# Shaping a nanobody against a bacterial 3-hydroxyacyl-CoA dehydrogenase

An arginine, the last residue of the target chain, marked one edge of this site on a bacterial 3-hydroxyacyl-CoA dehydrogenase. The binder was a 124-residue nanobody. All structures, and all verdicts on whether an edit helped binding, came from computation rather than measurement.

Target sequence: MKLQDKSVLITGAGSGLGFETCKILAAAGARVAGFDRDADALAGLAERIGTPLFTHALDVTDEEAVRLAVDRACEEFGAVHAVINCAGVGDAAKTVSRGEVFPSEVWHKVISINLTGTFNMVKYGALAMMRNEPDVETGERGVIVNTSSGAAKHGQMGQAAYAASKAGVLGLTLPVARDLAGDSIRVVAISPGLFDTAMVAGLPDKVRDALVQKMILFPNRMGTGAEFGALVQHIIENSYLNATSIDLDAGARMTNR

Starting nanobody: QVQLQESGGGLVQAGGSLRLSCATSTHLSDLILMAWFRQAPGKEREFVAVLRISGGYTDYANSVKNRFTISRDNAKNTVYLQMNSLKPEDTAVYYCAAISSLFDPDSSRTLLNWGQGTQVTVSS

Structure prediction before any mutation:
């Protein structure tokens, strides 16, 4: 569907790829609702992006809060046309280290945010999209874009919970697309490689370059937020993309560490 | 958290050599990379050298290239900085640092784990 004046919900909007996606889609003329757990990051979001947008503090693991936040965005915009799930955490621990097993609380945190939280947004976003009239040019009611990771297939040491959660996001893609096909709702996943986010931005250039050595084919650098946001926009606007995942990784294959 | 301990600093005349050591509390294979930084009095901490553990990739600050060499001894869980042709401008506290994970749930935390530092003084 053409993105201009469409209503887009973005989780993880306060930082990282979610922030960059808010910036790109708002500049393309979308009505953006930014969701993040960090209310302080949301409070500054409009100024950092350079345009007004709707924001709502949200813990995606809280299913009732998700329902209310989607309803709030529907009230603000009149509809929901796209949901972009960028909220996630990468907490890591080895399976066993120094005689200690993997902390169960780390496992539950990562699974609940990355997988359960994504599905909460999927089901309440889809419920809102079912109320839409089909797009006059494409016939679709909406699109859901989920963020997986290269770690789903090529996870590093310490990423057991992260890799499992992101593989789960890949795994739900086709079943959810099958469930929603009769409602003209598309479901697509993105598997990003290594992206230059705030987490790595403070490292010296030569340290960042050392991190990516022999993991990336071409271009031999980390991806940009603009490159991620451009793919999200293309997925929204190319209605033949459905029930699939797209690697955005410059051919990256993660090393053991 | 990995523990890092630098040693081998001291006083040396210009043109001389020193080798710094950084002992780690874990196997080097548990780390992504090791790096050396330095901080002169009144200056900001600056990058010196990096070693990616997997694959052995190295890189250096332009000011030390061809004079300094980063290396490792896996059996001793130790990374070295061989410093040759030392200049008075190399006088600083030298820190080793390590990255063991790319994912940190607290975005306010740095990825680098730091040692305590060792003083290098190059007299003219």
């Amino acid at each position: 569907m053409k993105l201009q004046d469409k209503s887009v919900l973005i989780t993880g909007a306060g930082s990282g790829l979610g922030f960059e996606t808010c910036k790109i889609l708002a500049a393309a003329g979308a009505r953006v609702a930014g969701f993040d757990r960090d209310a302080d990051a949301l409070a500054g979001l409009a100024e950092r992006i350079g345009t007004p947008l709707f924001t709502h503090a949200l813990d995606v693991t809280d299913e009732e809060a998700v329902r209310l936040a989607v309803d709030r965005a529907c009230e603000e915009f009149g509809a929901v046309h796209a949901v972009i799930n960028c909220a996630g955490v990468g907490d890591a621990a080895k399976t066993v280290s120094r005689g200690e097993v993997f902390p169960s609380e780390v496992w539950h945190k990562v699974i609940s945010i990355n997988l359960t939280g994504t599905f909460n947004m999927v089901k309440y976003g889809a419920l809102a999209m079912m109320r839409n009239e089909p797009d006059v040019e494409t016939g679709e009611r909406g699109v859901i874009v989920n963020t997986s990771s290269g770690a789903a297939k090529h996870g590093q040491m310490g990423q057991a919970a992260y890799a499992a959660s992101k593989a789960g996001v890949l795994g739900l893609t086709l079943p959810v697309a099958r469930d929603l096909a009769g409602d003209s709702i598309r479901v697509v996943a993105i598997s990003p490689g290594l992206f230059d986010t705030a987490m790595v931005a403070g490292l010296p250039d030569k340290v960042r370059d050392a991190l990516v050595q022999k993991m990336i084919l071409f271009p031999n650098r980390m991806g940009t937020g603009a490159e991620f946001g451009a793919l999200v926009q293309h997925i929204i606007e190319n209605s033949y993309l459905n029930a699939t995942s797209i690697d955005l990784d410059a051919g990256a294959r993660m090393t053991n560490r | 958290q990995v523990q890092l301990q630098e040693s081998g600093g001291g006083l040396v005349q210009a043109g001389g050599s020193l080798r710094l050591s950084c002992a780690t509390s874990t196997h080097l294979s548990d780390l992504i990379l090791m790096a050396w930084f330095r901080q002169a009095p009144g200056k900001e901490r600056e990058f010196v050298a990096v070693l990616r553990i997997s694959g052995g990739y190295t890189d250096y600050a332009n000011s030390v290239k061809n004079r300094f060499t980063i290396s490792r001894d896996n059996a001793k869980n130790t990374v070295y900085l061989q410093m040759n042709s030392l200049k008075p401008e190399d006088t600083a506290v030298y820190y080793c640092a390590a990255i063991s994970s790319l994912f940190d749930p607290d975005s306010s935390r740095t990825l680098l784990n730091w040692g305590q530092g060792t003083q290098v003084t190059v007299s003219s």

Numbering ran sequentially along each chain, not by an antibody scheme. At the start, the binder's S29 and R52 hydrogen-bonded to that terminal arginine, R257. Binder L33 lay against the target's helical V207, A210 and L211, while CDR3 reached the target's G90, Q159, Y162 and M199. Each variant was compared with the best design so far, the current lead.

## 1. L33P, R52K, F103E and P105I

Our model suggested that these edits together severely hindered recognition of the target. No reliable pose emerged. Binder L33, R52 and F103 had all touched the target, whereas P105 had no stable contact. Proline in CDR1 or a charge replacing F103 may have been disruptive, but the effects could not be separated.

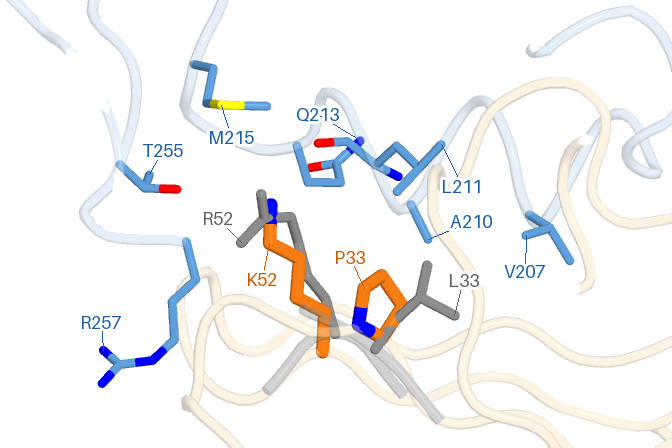
R52K and L33P, overlaid on the earlier pose near target V207, A210, L211 and R257, with old side chains gray, new ones orange and target residues blue. Throughout, dashed lines are the polar contacts of just the one model drawn; the text goes by what most predictions agree on, which may be fewer bonds.

## 2. L102P and S108R

The L102P/S108R variant was predicted to bind more strongly, and it became the current lead. In CDR3, position 102 moved from the target's L211 to A92 and Q159. Binder S108 had lacked a steady partner, but arginine formed a salt bridge with target D36. Binder F103 also gained hydrophobic contact with target L194 and F195. Charge pairing and a stiffer loop may both have helped.

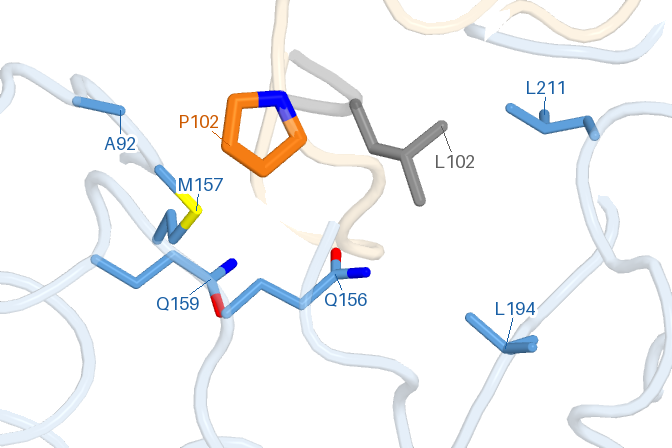
L102P with target A92, Q159 and L211.

## 3. R52K

The R52K substitution was predicted to be roughly neutral for affinity, so the current lead stayed. This CDR2 arginine had hydrogen-bonded to the backbone of target A210, L211 and R257. Lysine kept the bonds to A210 and L211, suggesting that another long, positive donor could serve.

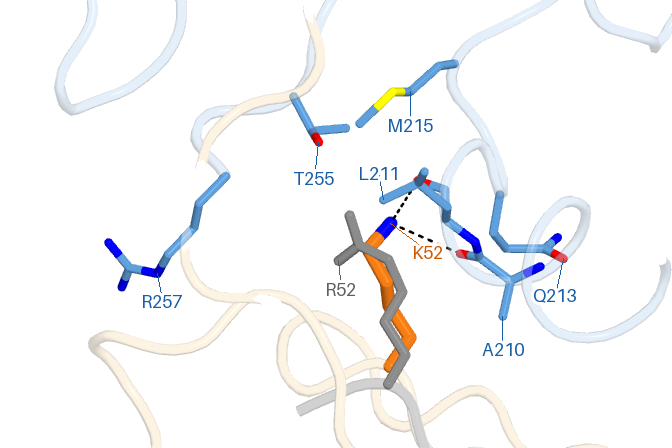
R52K with target A210, L211 and R257.

## 4. L33R

When L33R was modeled, the complex was greatly destabilized. The CDR1 leucine had nestled against target V207, A210 and L211; arginine instead hydrogen-bonded to the R257 backbone. Binder F37 and F47 also lost target P204, and binder D30 lost its salt bridge to K94. A polar bond seemed a poor exchange for covering a hydrophobic helix face.

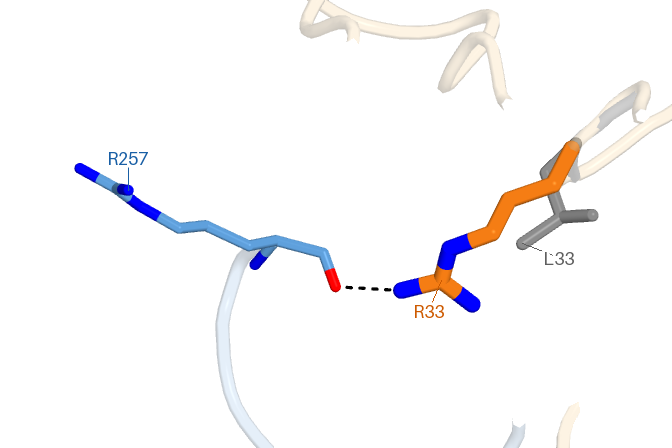
L33R with target R257, the old binder overlaid on the new pose.

## 5. R52Q

Our model suggested that R52Q hindered recognition. Glutamine bonded to the backbone of target A210 and Q213, giving up L211 and R257. Because lysine had been tolerated, the missing charge or shorter reach was a likely cause: backbone carbonyls welcome positively charged donors.

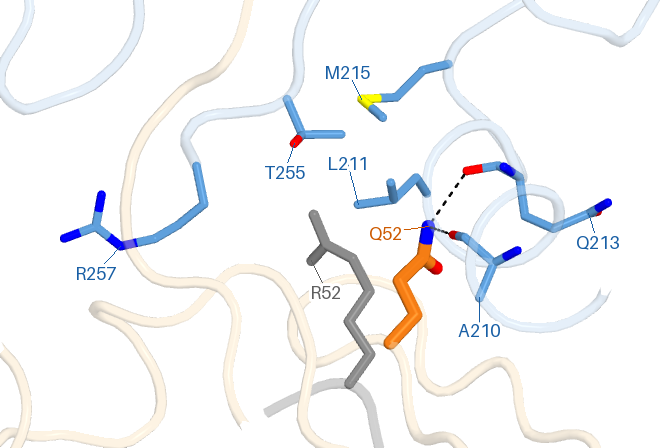
R52Q with target A210, L211, Q213 and R257.

## 6. M34V, P102L, R108K and T110N

This variant was predicted to bind less strongly. Lysine at 108 paired with target D38 instead of D36, and leucine at 102 kept target A92 but traded Q159 for A93. Binder F103 lost target L194 and F195. Positions 34 and 110 had little or no contact before or after, so undoing the gains of variant 2 was the likelier explanation.

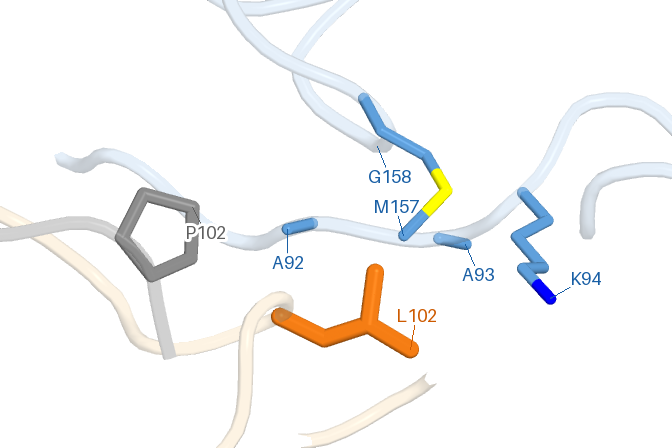
P102L with target A92 and A93, the old binder overlaid on the new pose.

## 7. V50I, D59G, D104E and P105V

These substitutions reduced predicted affinity. Several contacts were added: binder I50 reached target V207, E104 hydrogen-bonded to S149, Q159 and Y162, and V105 touched P192 and F195. However, glycine at CDR2 position 59 erased the salt bridge to target K206, and binder Y60 and N62 lost their bonds to that lysine. Releasing K206 may have outweighed the additions.

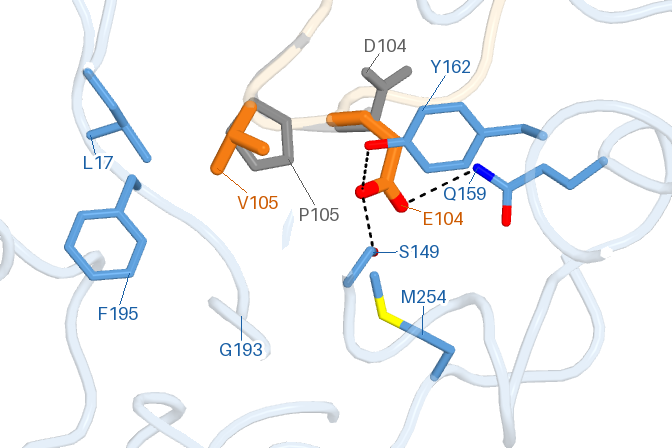
P105V and D104E with target L17, S149, Q159, Y162 and F195.

## 8. D104A, P105A, R109K and T110P

When these CDR3 edits were modeled, the complex was stabilized, making this the current lead. Binder A104 still touched target Y162, now without a charge. Position 105 left target L17 and formed a backbone hydrogen bond to T197, perhaps helped by the amide hydrogen that proline lacks.

Binder 109, which had only grazed target M199, gained a salt bridge to D91, despite lying near the target's own K109. Position 110 remained peripheral. No single edit could be credited.

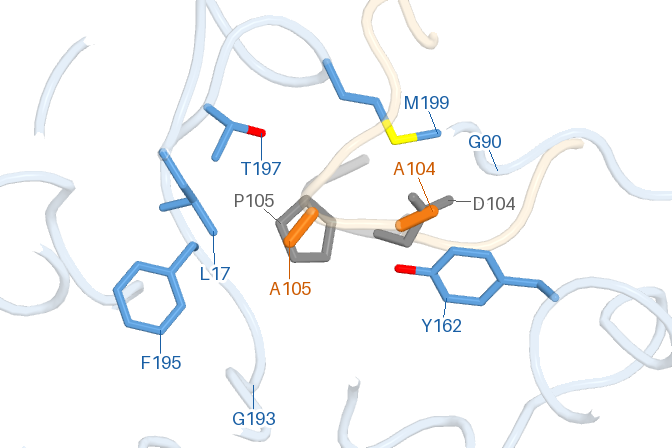
P105A and D104A with target L17, Y162 and T197.

## 9. L31Y, R52W, F103W and A105N

Our model suggested that this combination severely hindered recognition, and it yielded no trustworthy pose. Binder L31 had been marginal, but R52 and A105 had made hydrogen bonds, and F103 had sat against target L194, F195 and V200. Larger side chains at these close contacts may have caused crowding.

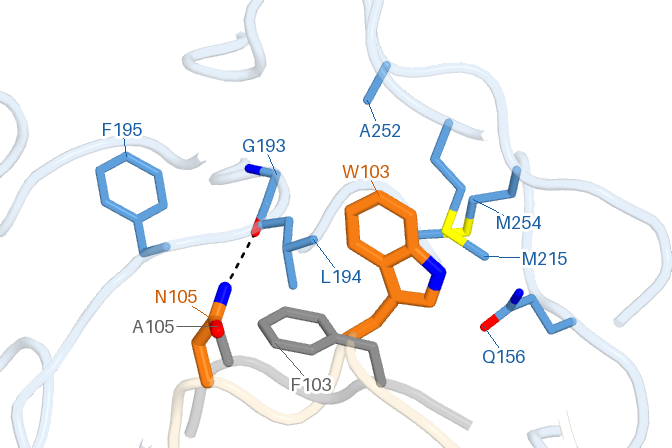
F103W and A105N with target Q156, L194 and F195.

## 10. L31Q and R52F

The L31Q/R52F variant was predicted to bind far less strongly. Position 31 only brushed target R257 either way, making position 52 the likelier cause. Phenylalanine rested on target A210 and L211 but could not replace arginine's hydrogen bonds. Binder L33 also lost those same residues, as though displaced by the ring.

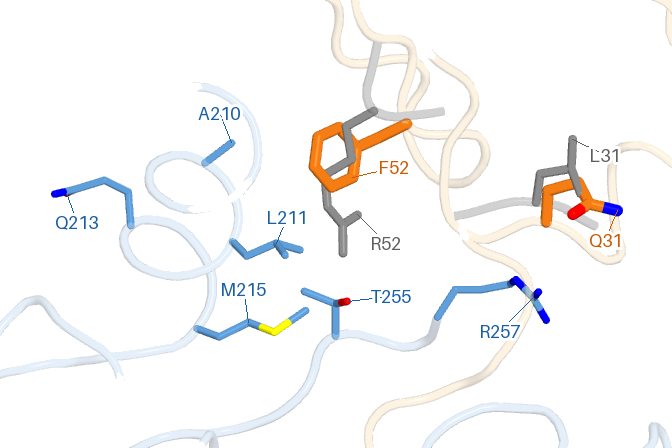
R52F and L31Q with target A210, L211 and R257.

## 11. I99A

The I99A substitution enhanced predicted affinity and was carried forward in the current lead. This CDR3 isoleucine had touched target L211, whereas alanine made no lasting contact. Binder L111, however, gained target L203 and L211. Trimming one side chain apparently let another settle into the hydrophobic patch, even though binder L33 lost V207.

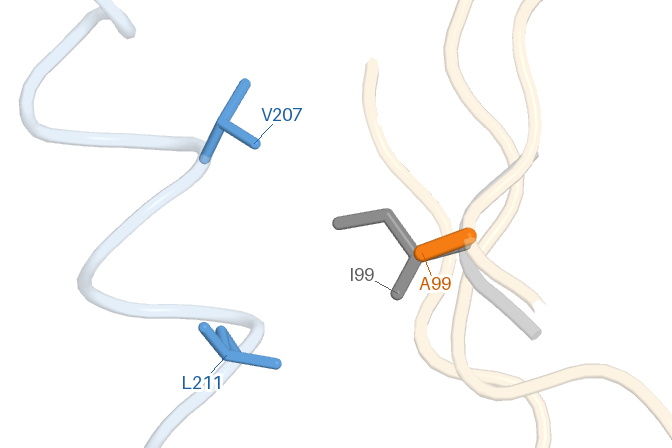
I99A with target V207 and L211.

## 12. A105W

When A105W was modeled, the complex was greatly destabilized. Tryptophan hydrogen-bonded to target Q156 and touched L194, L211 and M254, but the backbone bond to T197 vanished. Binder P102 also lost target Q156 and Q159. The large ring seemed to gain its contacts by rearranging a well-seated loop.

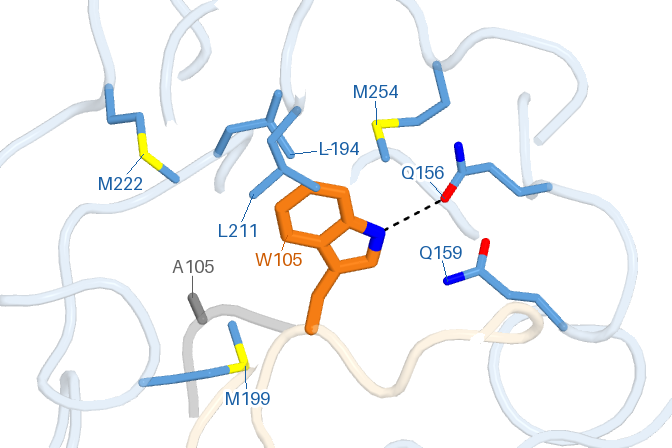
A105W with target Q156, L194, L211 and M254, the old binder overlaid on the new pose.

## 13. R52N and L111G

Our model suggested that R52N with L111G hindered recognition. The short asparagine bonded to the target's A210 backbone but missed L211 and R257. Glycine at 111 preserved the main-chain bond to target M199 while losing leucine's hydrophobic contact with M199, L203 and L211. Either loss could have contributed.

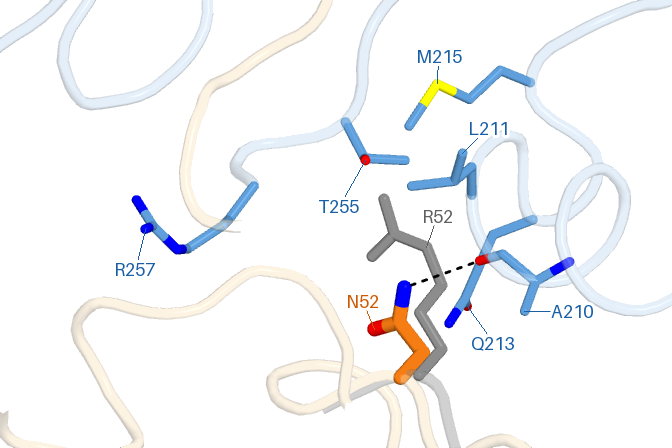
R52N with target A210, L211, Q213 and R257.

## 14. S29D

The S29D variant was predicted to bind about as strongly as the current lead, which was kept. This CDR1 position held target R257 through its backbone both before and after. Aspartate formed no salt bridge with the arginine, which may explain why the added charge brought no gain.

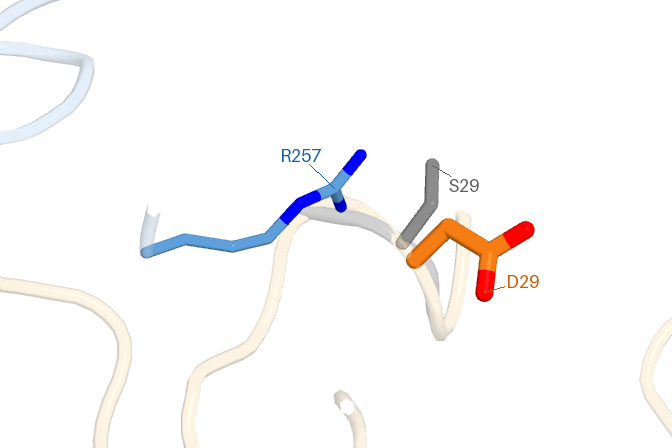
S29D with target R257.

## 15. H27D, S101R, F103R and S107P

These substitutions sharply reduced predicted affinity. Binder D27 gained a salt bridge to target R98, and R101 reached Q156 and R257. But arginine at 103 abandoned the phenylalanine's pocket of target L194, F195, V200 and M222, and P107 barely reached M199, which serine had rested against. The pose shifted, plausibly because a charged side chain did not suit that nonpolar pocket.

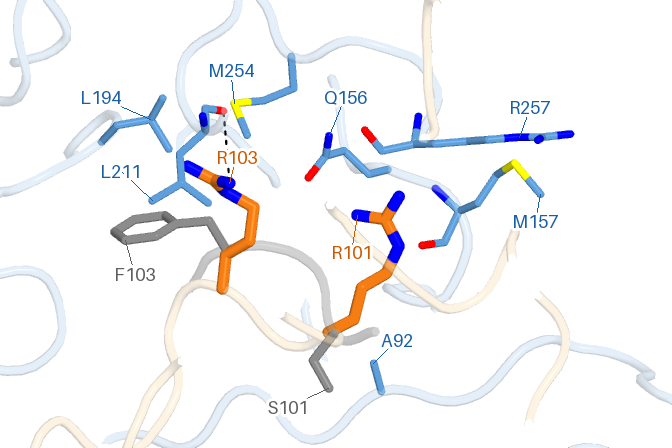
F103R and S101R with target Q156, L194 and R257.

## 16. D30T, L31F, F103L and R108I

When these edits were modeled, the complex was greatly destabilized. Binder T30 lost aspartate's salt bridges to target K94 and R98. Isoleucine at 108 lost the salt bridge to target D36 and hydrogen bonds to G12 and S15. Binder L103 kept target L194 and reached L211 but left F195, V200 and M222, while F31 only skimmed R257. Lost charge pairs and a less filled pocket probably shared the blame.

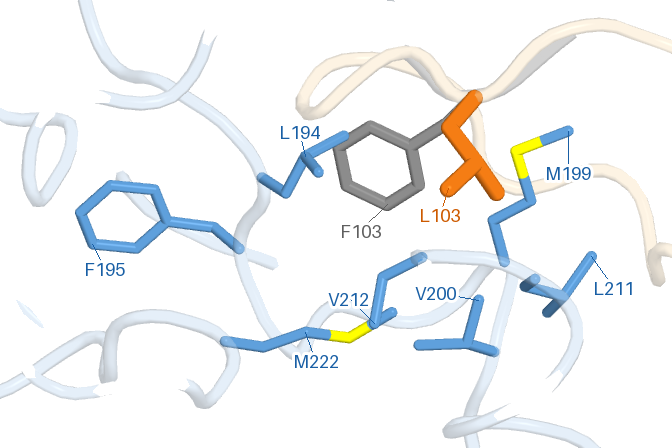
F103L with target L194, F195, V200, L211 and M222.

## 17. Y57R

Our model suggested that Y57R left recognition essentially unaffected, and the current lead remained. The CDR2 tyrosine had leaned on target A210 and Q213, while arginine found no steady partner. That contact therefore appeared to contribute little.

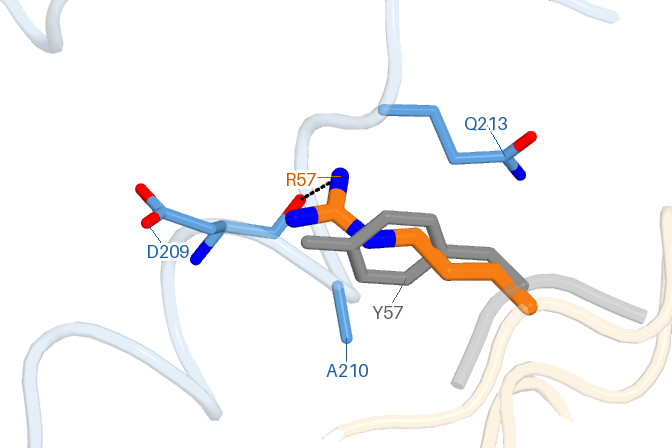
Y57R with target D209, A210 and Q213.

## The resulting design

The best design was variant 11, carrying I99A, L102P, D104A, P105A, S108R, R109K and T110P, all in CDR3. It was predicted to bind far better than the starting nanobody, with a confidently modeled interface.

Final nanobody: QVQLQESGGGLVQAGGSLRLSCATSTHLSDLILMAWFRQAPGKEREFVAVLRISGGYTDYANSVKNRFTISRDNAKNTVYLQMNSLKPEDTAVYYCAAASSPFAADSRKPLLNWGQGTQVTVSS

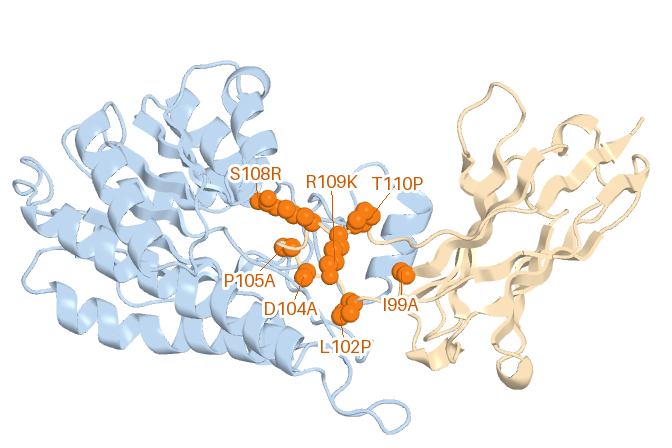
The whole final complex, with the target pale blue, the binder pale orange and side chains changed from the start as orange spheres.

## What the target wanted

The predictions favored hydrophobic cover for the target's L203–L211 stretch, supplied by binder L33 and L111, with a small residue at 99 leaving room. Binder position 52 needed a long, positive donor, arginine or lysine, for the target backbone at A210 and L211.

In CDR3, the best models placed phenylalanine at 103 against target L194, F195, V200 and M222, flanked by proline at 102 and alanines at 104 and 105. They also paired binder R108 with target D36, K109 with D91, D30 with K94 and R98, and D59 with K206. Evidence for these preferences came mostly from combined edits, so it was less certain. Binder D106 paired with target K166 but was never varied.

Positions 29 and 57 tolerated the edits tried. The predictions argued against arginine at 33, neutral or aromatic residues at 52 and bulk at 105 and, more tentatively, against charge at 103 or removing the salt bridges.